# Antibody Fv design against a DUF2188 domain-containing protein

## The starting design and its pose

The starting design was an antibody Fv modelled against a DUF2188 domain-containing protein from Candidatus Peregrinibacteria. All structures and changes in binding described here came from computation, not experiment.

Target sequence: MWFKCTPQRFVSHRKHDDKWIVKLAGAQRAAAVTEKKVDAVDIGRDIARRNKEELVIKDMKGRIQQKDSYGHDPRNISG

Starting design: VH: EVQLVESGGGLIQPGGSLRLSCVVSGFTIDLIPMSWIRQAPGKGLEWVSVIFIDGDTDYADSVKGRFTISRDSSQNTLYLQMNSLRAEDTAVYYCARGLYSPSAWGQGTLVTVSS VL: DIQMTQSPSPLSASVGDRVTITCQASQDIRNYLNWYQQKPGKAPKLLIHDTNTLQAGVPSRFSGSGSGTDFTFTISSLQPEDIATYYCQQYEDLPHTFGGGTKVEIK

Here is the predicted structure of the unmutated complex.
């Protein structure tokens, strides 16, 4: 069993104010809060590519729609 | 409401320089990647440049070494410095919020490079 | 660079028709594909991101599907206001590239 996992960055909907948040799993604070999902995904993807994380995108009901891994991929987009 | 307003386009001779500006409102410019994308008259869309959240930059090969993207967070403004302009740089230049899925675009500013 | 080949171009259809536009990537781009609508004299408008996720406010008659190298954009029932040029765009690798566009006209 591997003890090291690729860190997960979540894009999720926050119900009480109808906003989208970008947050590293286990972090206390969101890295970003946006009005529209697409912007949270764009921000989350930029951070996840730079930090070599897994981006986990959830829908309005909290279901996982998509996972994008940027960890250990030699073809990561520079930048 | 998110708004992006480009300016600084115009008619310039080959070899000349222009600086484009994009004033944004409704969001803070350094919290999301920002892009320049251009469209030659009657043609398709071409990505030109990005400034990432951390301030790193990248460029299309056709403009590398001639164009410089930058931002000023205090003015909430994105810039594109265009040097050594060529006829093939003639296009409408859009600033866009985002890199991977640019979600909000300005109306564009026309740059015409002609002798 | 990843080449994006879009077809048909142009396309004529009647109001109410199902319209299908395809986009083919020169290499695997997973689901990293967006669709834009551009009306004359206007900036492109993002309709669909990540292959099949509709932007808020975009009518449900628009949809996207596909993965890997082959992608499809569909208008289930063409409306007069859908006259525009449509572009796909990949974001798997820089430079992010667009298809050549499909101009949709009402006949």
């Amino acid at each position: 069993m591997w003890f090291k996992c690729t860190p997960q960055r979540f894009v999720s909907h926050r119900k009480h104010d109808d906003k989208w948040i970008v947050k590293l799993a286990g972090a206390q604070r969101a890295a970003a809060v946006t009005e529209k999902k697409v912007d949270a995904v764009d921000i989350g993807r930029d951070i996840a590519r730079r930090n070599k994380e897994e981006l986990v995108i959830k829908d309005m009901k909290g279901r996982i729609q998509q996972k994008d891994s940027y960890g250990h991929d030699p073809r990561n987009i520079s930048g | 409401e998110v708004q992006l307003v480009e300016s600084g386009g115009g008619l310039i001779q080959p070899g000349g320089s222009l600086r484009l500006s994009c004033v944004v409102s409704g969001f803070t410019i350094d919290l999301i990647p920002m892009s320049w994308i251009r469209q030659a008259p009657g043609k398709g869309l071409e990505w030109v440049s990005v400034i990432f959240i951390d301030g790193d930059t990248d460029y299309a090969d056709s403009v590398k070494g001639r164009f410089t993207i930058s931002r000023d967070s205090s003015q909430n403004t994105l810039y594109l410095q265009m040097n050594s302009l060529r006829a093939e740089d003639t296009a409408v230049y859009y600033c866009a919020r985002g890199l991977y899925s640019p979600s909000a675009w300005g109306q564009g500013t026309l740059v015409t490079v002609s002798s | 660079d990843i080449q994006m080949t879009q077809s048909p171009s142009p396309l004529s259809a009647s109001v109410g028709d199902r319209v299908t536009i395809t986009c083919q990537a020169s290499q695997d781009i997973r689901n990293y594909l967006n669709w834009y609508q551009q009306k004359p004299g206007k900036a492109p408008k993002l309709l669909i991101h990540d292959t099949n996720t509709l932007q808020a406010g975009v009518p449900s008659r628009f949809s996207g599907s596909g993965s890997g190298t082959d992608f499809t954009f569909t208008i289930s029932s063409l409306q007069p206001e859908d006259i525009a040029t449509y572009y796909c765009q990949q974001y798997e690798d820089l430079p992010h590239t667009f298809g050549g566009g499909t101009k949709v006209e009402i006949k």

H: and L: mark the binder's heavy and light chains, each numbered sequentially, and unprefixed residues belong to the target.

The heavy chain lay along an acidic helix. In CDR-H3, H:R97 formed a salt bridge with D39, H:S103 hydrogen-bonded to D39, and H:L99, H:Y100 and H:S101 made backbone hydrogen bonds to D42. CDR-H1 and CDR-H2 covered I43, D46 and R50. The light chain met V38 and R45 on the helix, and Q66 and D68 on a strand.

## CDR-H3 and CDR-H1 along the helix

Round 1 made the edit H:G98->K in CDR-H3, and the variant was far less likely to bind, by the model. The glycine had only grazed D42, and with lysine there was no reliable pose. Although a positive charge might seem to suit an acidic helix, the loop probably lacked room for a side chain or needed glycine's backbone freedom.

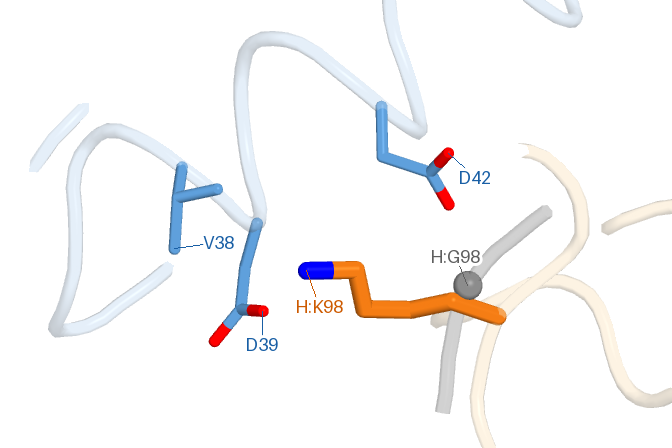
H:G98->K near V38, D39 and D42, with the old side chain in gray, the new one in orange and target residues in blue. Each close-up shows one of several predicted models, with close polar atoms joined by dashes; the text follows the consensus of the predictions, so the two can differ.

Round 2 tried H:Y100->W, which was predicted to bind more tightly and became the best design so far. Like tyrosine, tryptophan kept the backbone hydrogen bond to D42 and lay against D42, R45 and D46. The pose shifted: H:L46 was not involved, but L:L46 gained contact with V38, while R45 lost its salt bridge to L:D50 and its hydrogen bond and packing with L:Y91. The broader ring may have covered the helix well enough to outweigh those losses.

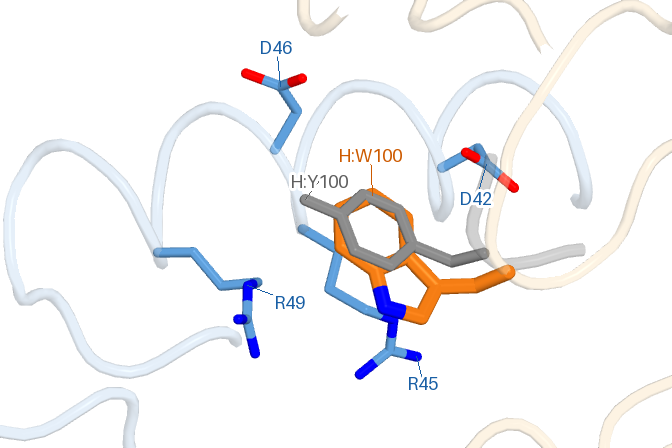
H:Y100->W with D42, R45, D46 and R49.

In round 3, H:P33->Q in CDR-H1 made binding much less likely in the model. Proline had rested against D46, whereas glutamine gave no dependable pose. A longer, flexible side chain may have crowded that contact or loosened the loop.

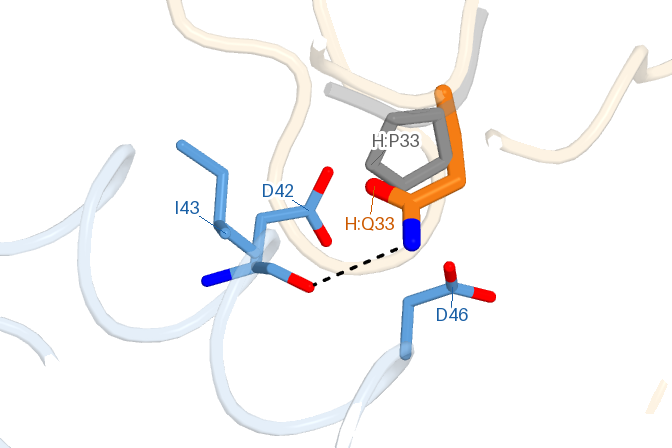
H:P33->Q with D42, I43 and D46.

Round 4 tested H:P33->R, and the modelled chance of binding again fell steeply. Arginine could in principle have paired with D46, but no convincing complex emerged. Both replacements suggested that proline's compact, rigid shape mattered more than polar partners for the aspartate.

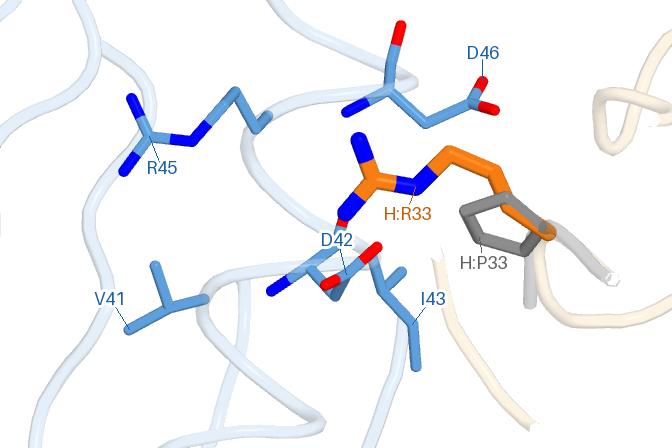
H:P33->R laid onto the earlier design's pose, with V41, D42, I43, R45 and D46.

## The light chain and the rim of the interface

Round 5 introduced L:D93->A in CDR-L3. Tighter binding was predicted, and the edit was carried forward alongside H:W100. The aspartate had made no steady target contact, and alanine only brushed G79, so the contacts explained little. Removing a negative charge near the end of the target chain may have eased repulsion.

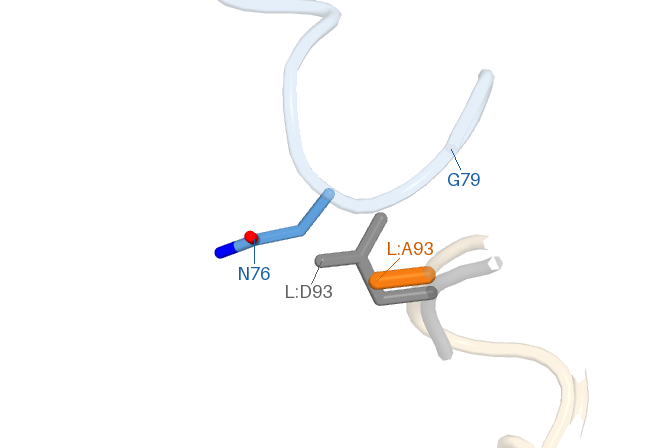
L:D93->A with N76 and G79.

With H:L31->M in round 6, predicted binding stayed about level, and the edit was not kept. Both hydrophobic side chains in this CDR-H1 position made only glancing contact with I43. Elsewhere, L:H49 picked up packing against K37 without evident benefit.

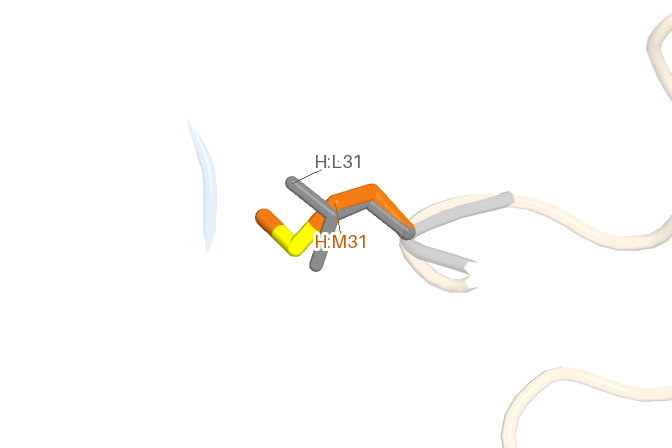
H:L31->M, with no target residue close enough to be drawn.

Round 7's edit, L:Y91->E in CDR-L3, left the design far less likely to bind, by the model. In the best design so far, the tyrosine only skimmed R45 and Q66, yet glutamate yielded no trustworthy pose. The ring may have supported the neighbouring loops, a role that a charge offered to R45 could not fill.

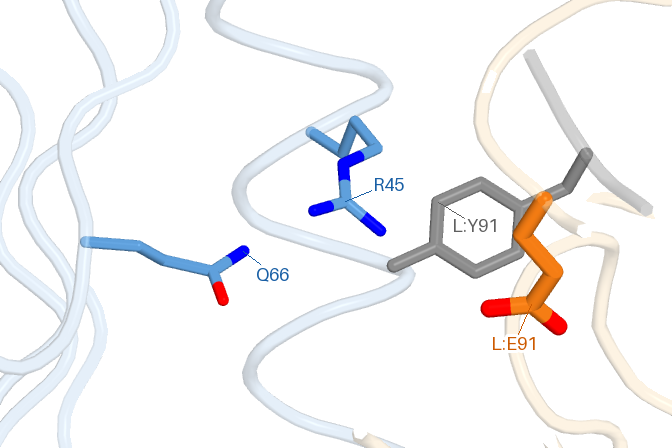
L:Y91->E with R45 and Q66.

Round 8 brought H:D54->A in CDR-H2. This variant was predicted to bind more tightly and became the best design so far. Aspartate had packed against R50 without forming a salt bridge, and alanine kept the packing. It plausibly did so without the cost of stripping water from an unpaired carboxylate.

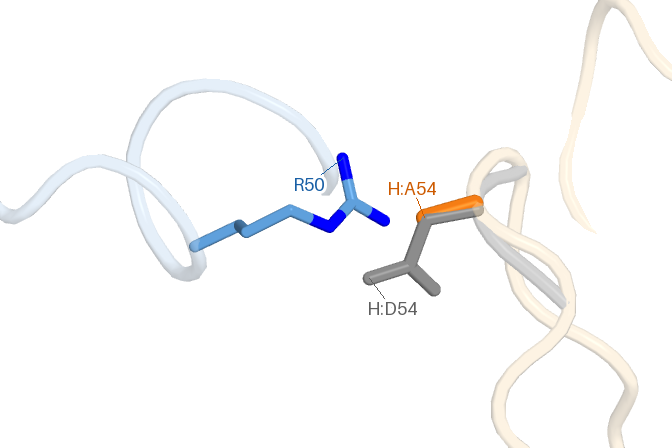
H:D54->A with R50.

In round 9, L:E92->T in CDR-L3 had no appreciable effect on predicted binding and was set aside. A faint contact with G79 gave way to equally faint ones with R75, N76 and I77. Unlike at neighbouring L:93, removing an acid here brought no gain.

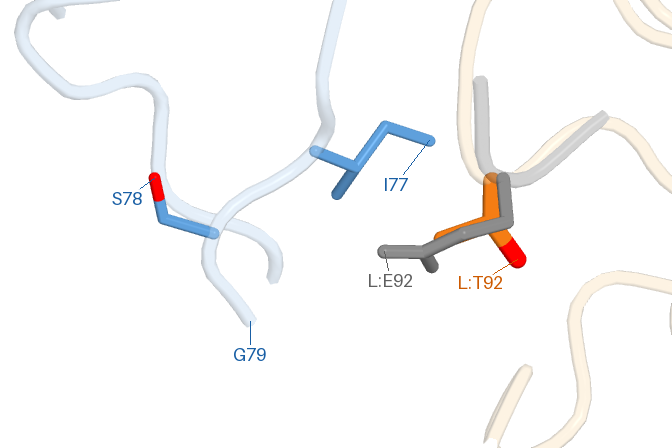
L:E92->T with I77, S78 and G79.

Round 10 tried L:D50->N in CDR-L2, and the design was about as likely to bind as before, by the model, so aspartate stayed. Asparagine turned a marginal contact with Q66 into a hydrogen bond. That bond may simply have replaced one to water. The salt bridge to R45 had already gone in round 2, which may explain why the charge was dispensable.

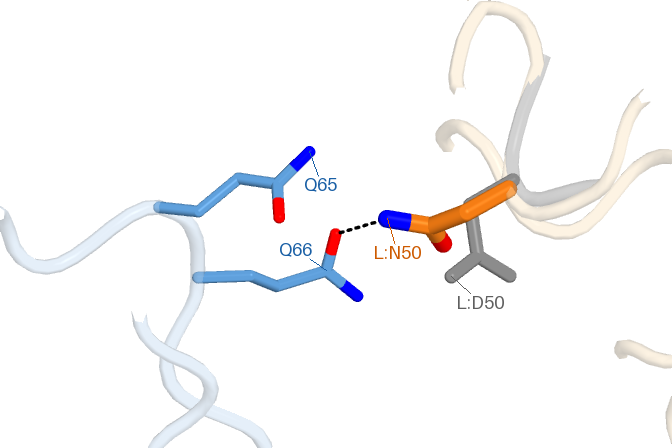
L:D50->N with Q65 and Q66.

## CDR-H3 against V38, D39 and D42

The edit in round 11 was H:S103->T, which was predicted to bind more weakly. Threonine preserved both the packing on V38 and the hydrogen bond to D39, so the contacts did not account for the drop. Its extra methyl group may have strained a snug site.

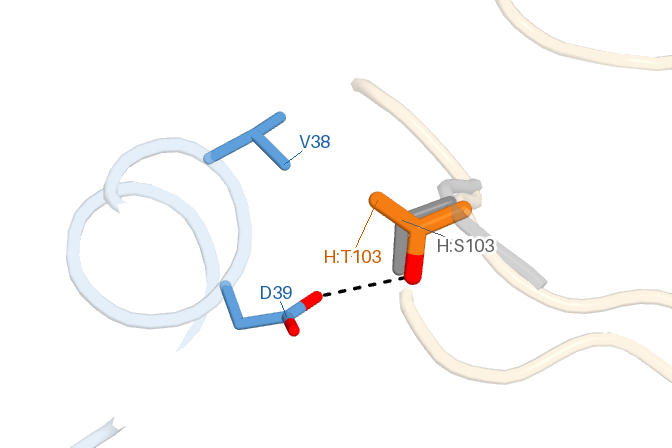
H:S103->T with V38 and D39.

Round 12 took the same position further with H:S103->R, and predicted binding was much weaker. Arginine packed against K36 and V38 and formed a salt bridge with D39, while H:D56 gained another with R49. Despite these additions, both larger residues fared worse than serine, suggesting that size was the constraint. Arginine also brought positive charge close to K36.

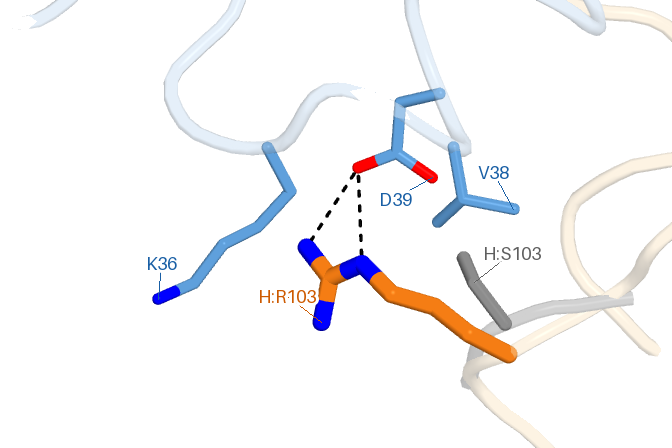
H:S103->R with K36, V38 and D39.

After H:R97->N in round 13, the model rated binding far less likely. Arginine had both packed against D39 and formed a salt bridge with it, and the asparagine variant had no reliable pose. The shorter, neutral side chain presumably could not replace that anchor.

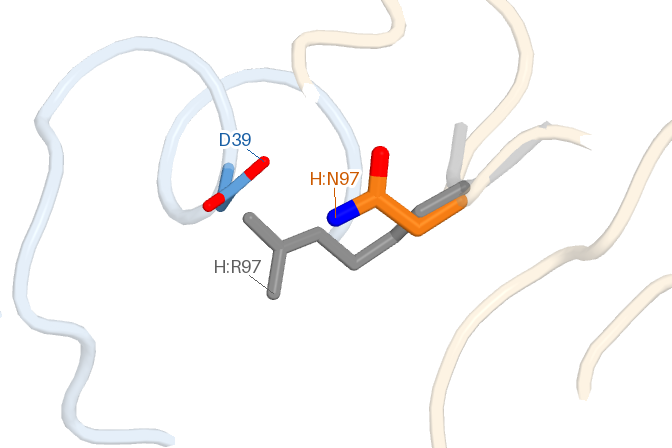
H:R97->N laid onto the earlier design's pose, with D39.

Round 14 made the edit H:L99->Y, which left predicted binding essentially unchanged and was not retained. Either residue hydrogen-bonded to D42 through its backbone, which probably explained why the side chain could be swapped.

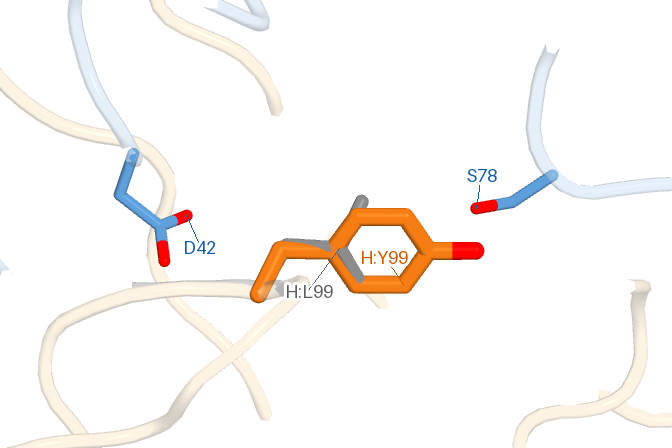
H:L99->Y with D42 and S78.

In round 15, H:G98->Y produced a variant that was much less likely to bind, by the model. Glycine's light touch on D42 gave way to an uncertain pose, as it had with lysine. That a charged and an aromatic residue fared alike pointed to space or backbone shape as the limit.

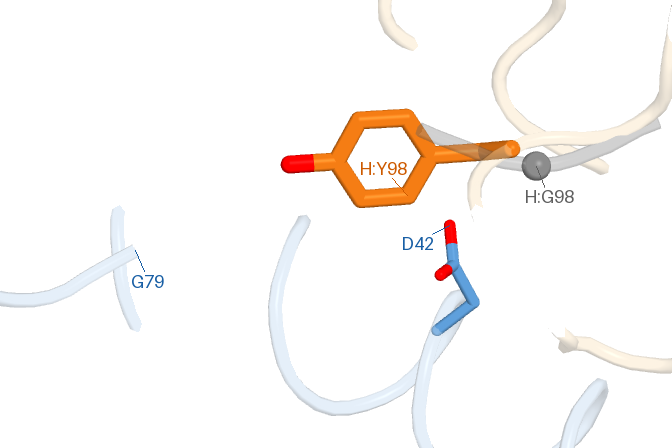
H:G98->Y laid onto the earlier design's pose, with D42 and G79.

## The resulting complex

The best design overall combined H:Y100->W, L:D93->A and H:D54->A. It was predicted to bind far more tightly than the starting design, with a confidently modelled interface.

Final design: VH: EVQLVESGGGLIQPGGSLRLSCVVSGFTIDLIPMSWIRQAPGKGLEWVSVIFIAGDTDYADSVKGRFTISRDSSQNTLYLQMNSLRAEDTAVYYCARGLWSPSAWGQGTLVTVSS VL: DIQMTQSPSPLSASVGDRVTITCQASQDIRNYLNWYQQKPGKAPKLLIHDTNTLQAGVPSRFSGSGSGTDFTFTISSLQPEDIATYYCQQYEALPHTFGGGTKVEIK

In this complex H:W100 also reached R49 and G79, hydrogen-bonding to the G79 backbone. H:D56 formed a salt bridge with R50, H:I53 made a backbone hydrogen bond to D46, and L:Y91 again packed against R45.

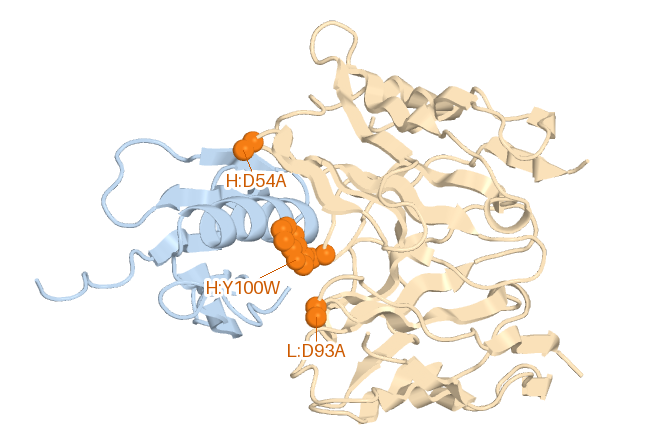
The whole final complex, with the target in pale blue, the binder in pale orange and side chains that differ from the start as orange spheres.

## What the target wants from a binder

The predictions favored a close fit along the helix from V38 to R50. At D39, that meant arginine at H:97 and a small serine at H:103. D42 was held through the backbone of H:99 to H:101, with glycine preferred at H:98 and either leucine or tyrosine tolerated at H:99. The surface around R45 and D46 suited tryptophan at H:100, proline at H:33 and tyrosine at L:91. At the rim, alanine was favored over aspartate at H:54 and L:93, while the swaps at H:31, L:50 and L:92 made little difference.

The predictions argued against enlarging H:33, H:98 or H:103, and against giving up the arginine at H:97. They also discouraged placing a charge merely because an opposite one lay nearby: every edit that introduced a charged residue was predicted to make binding much weaker or much less likely.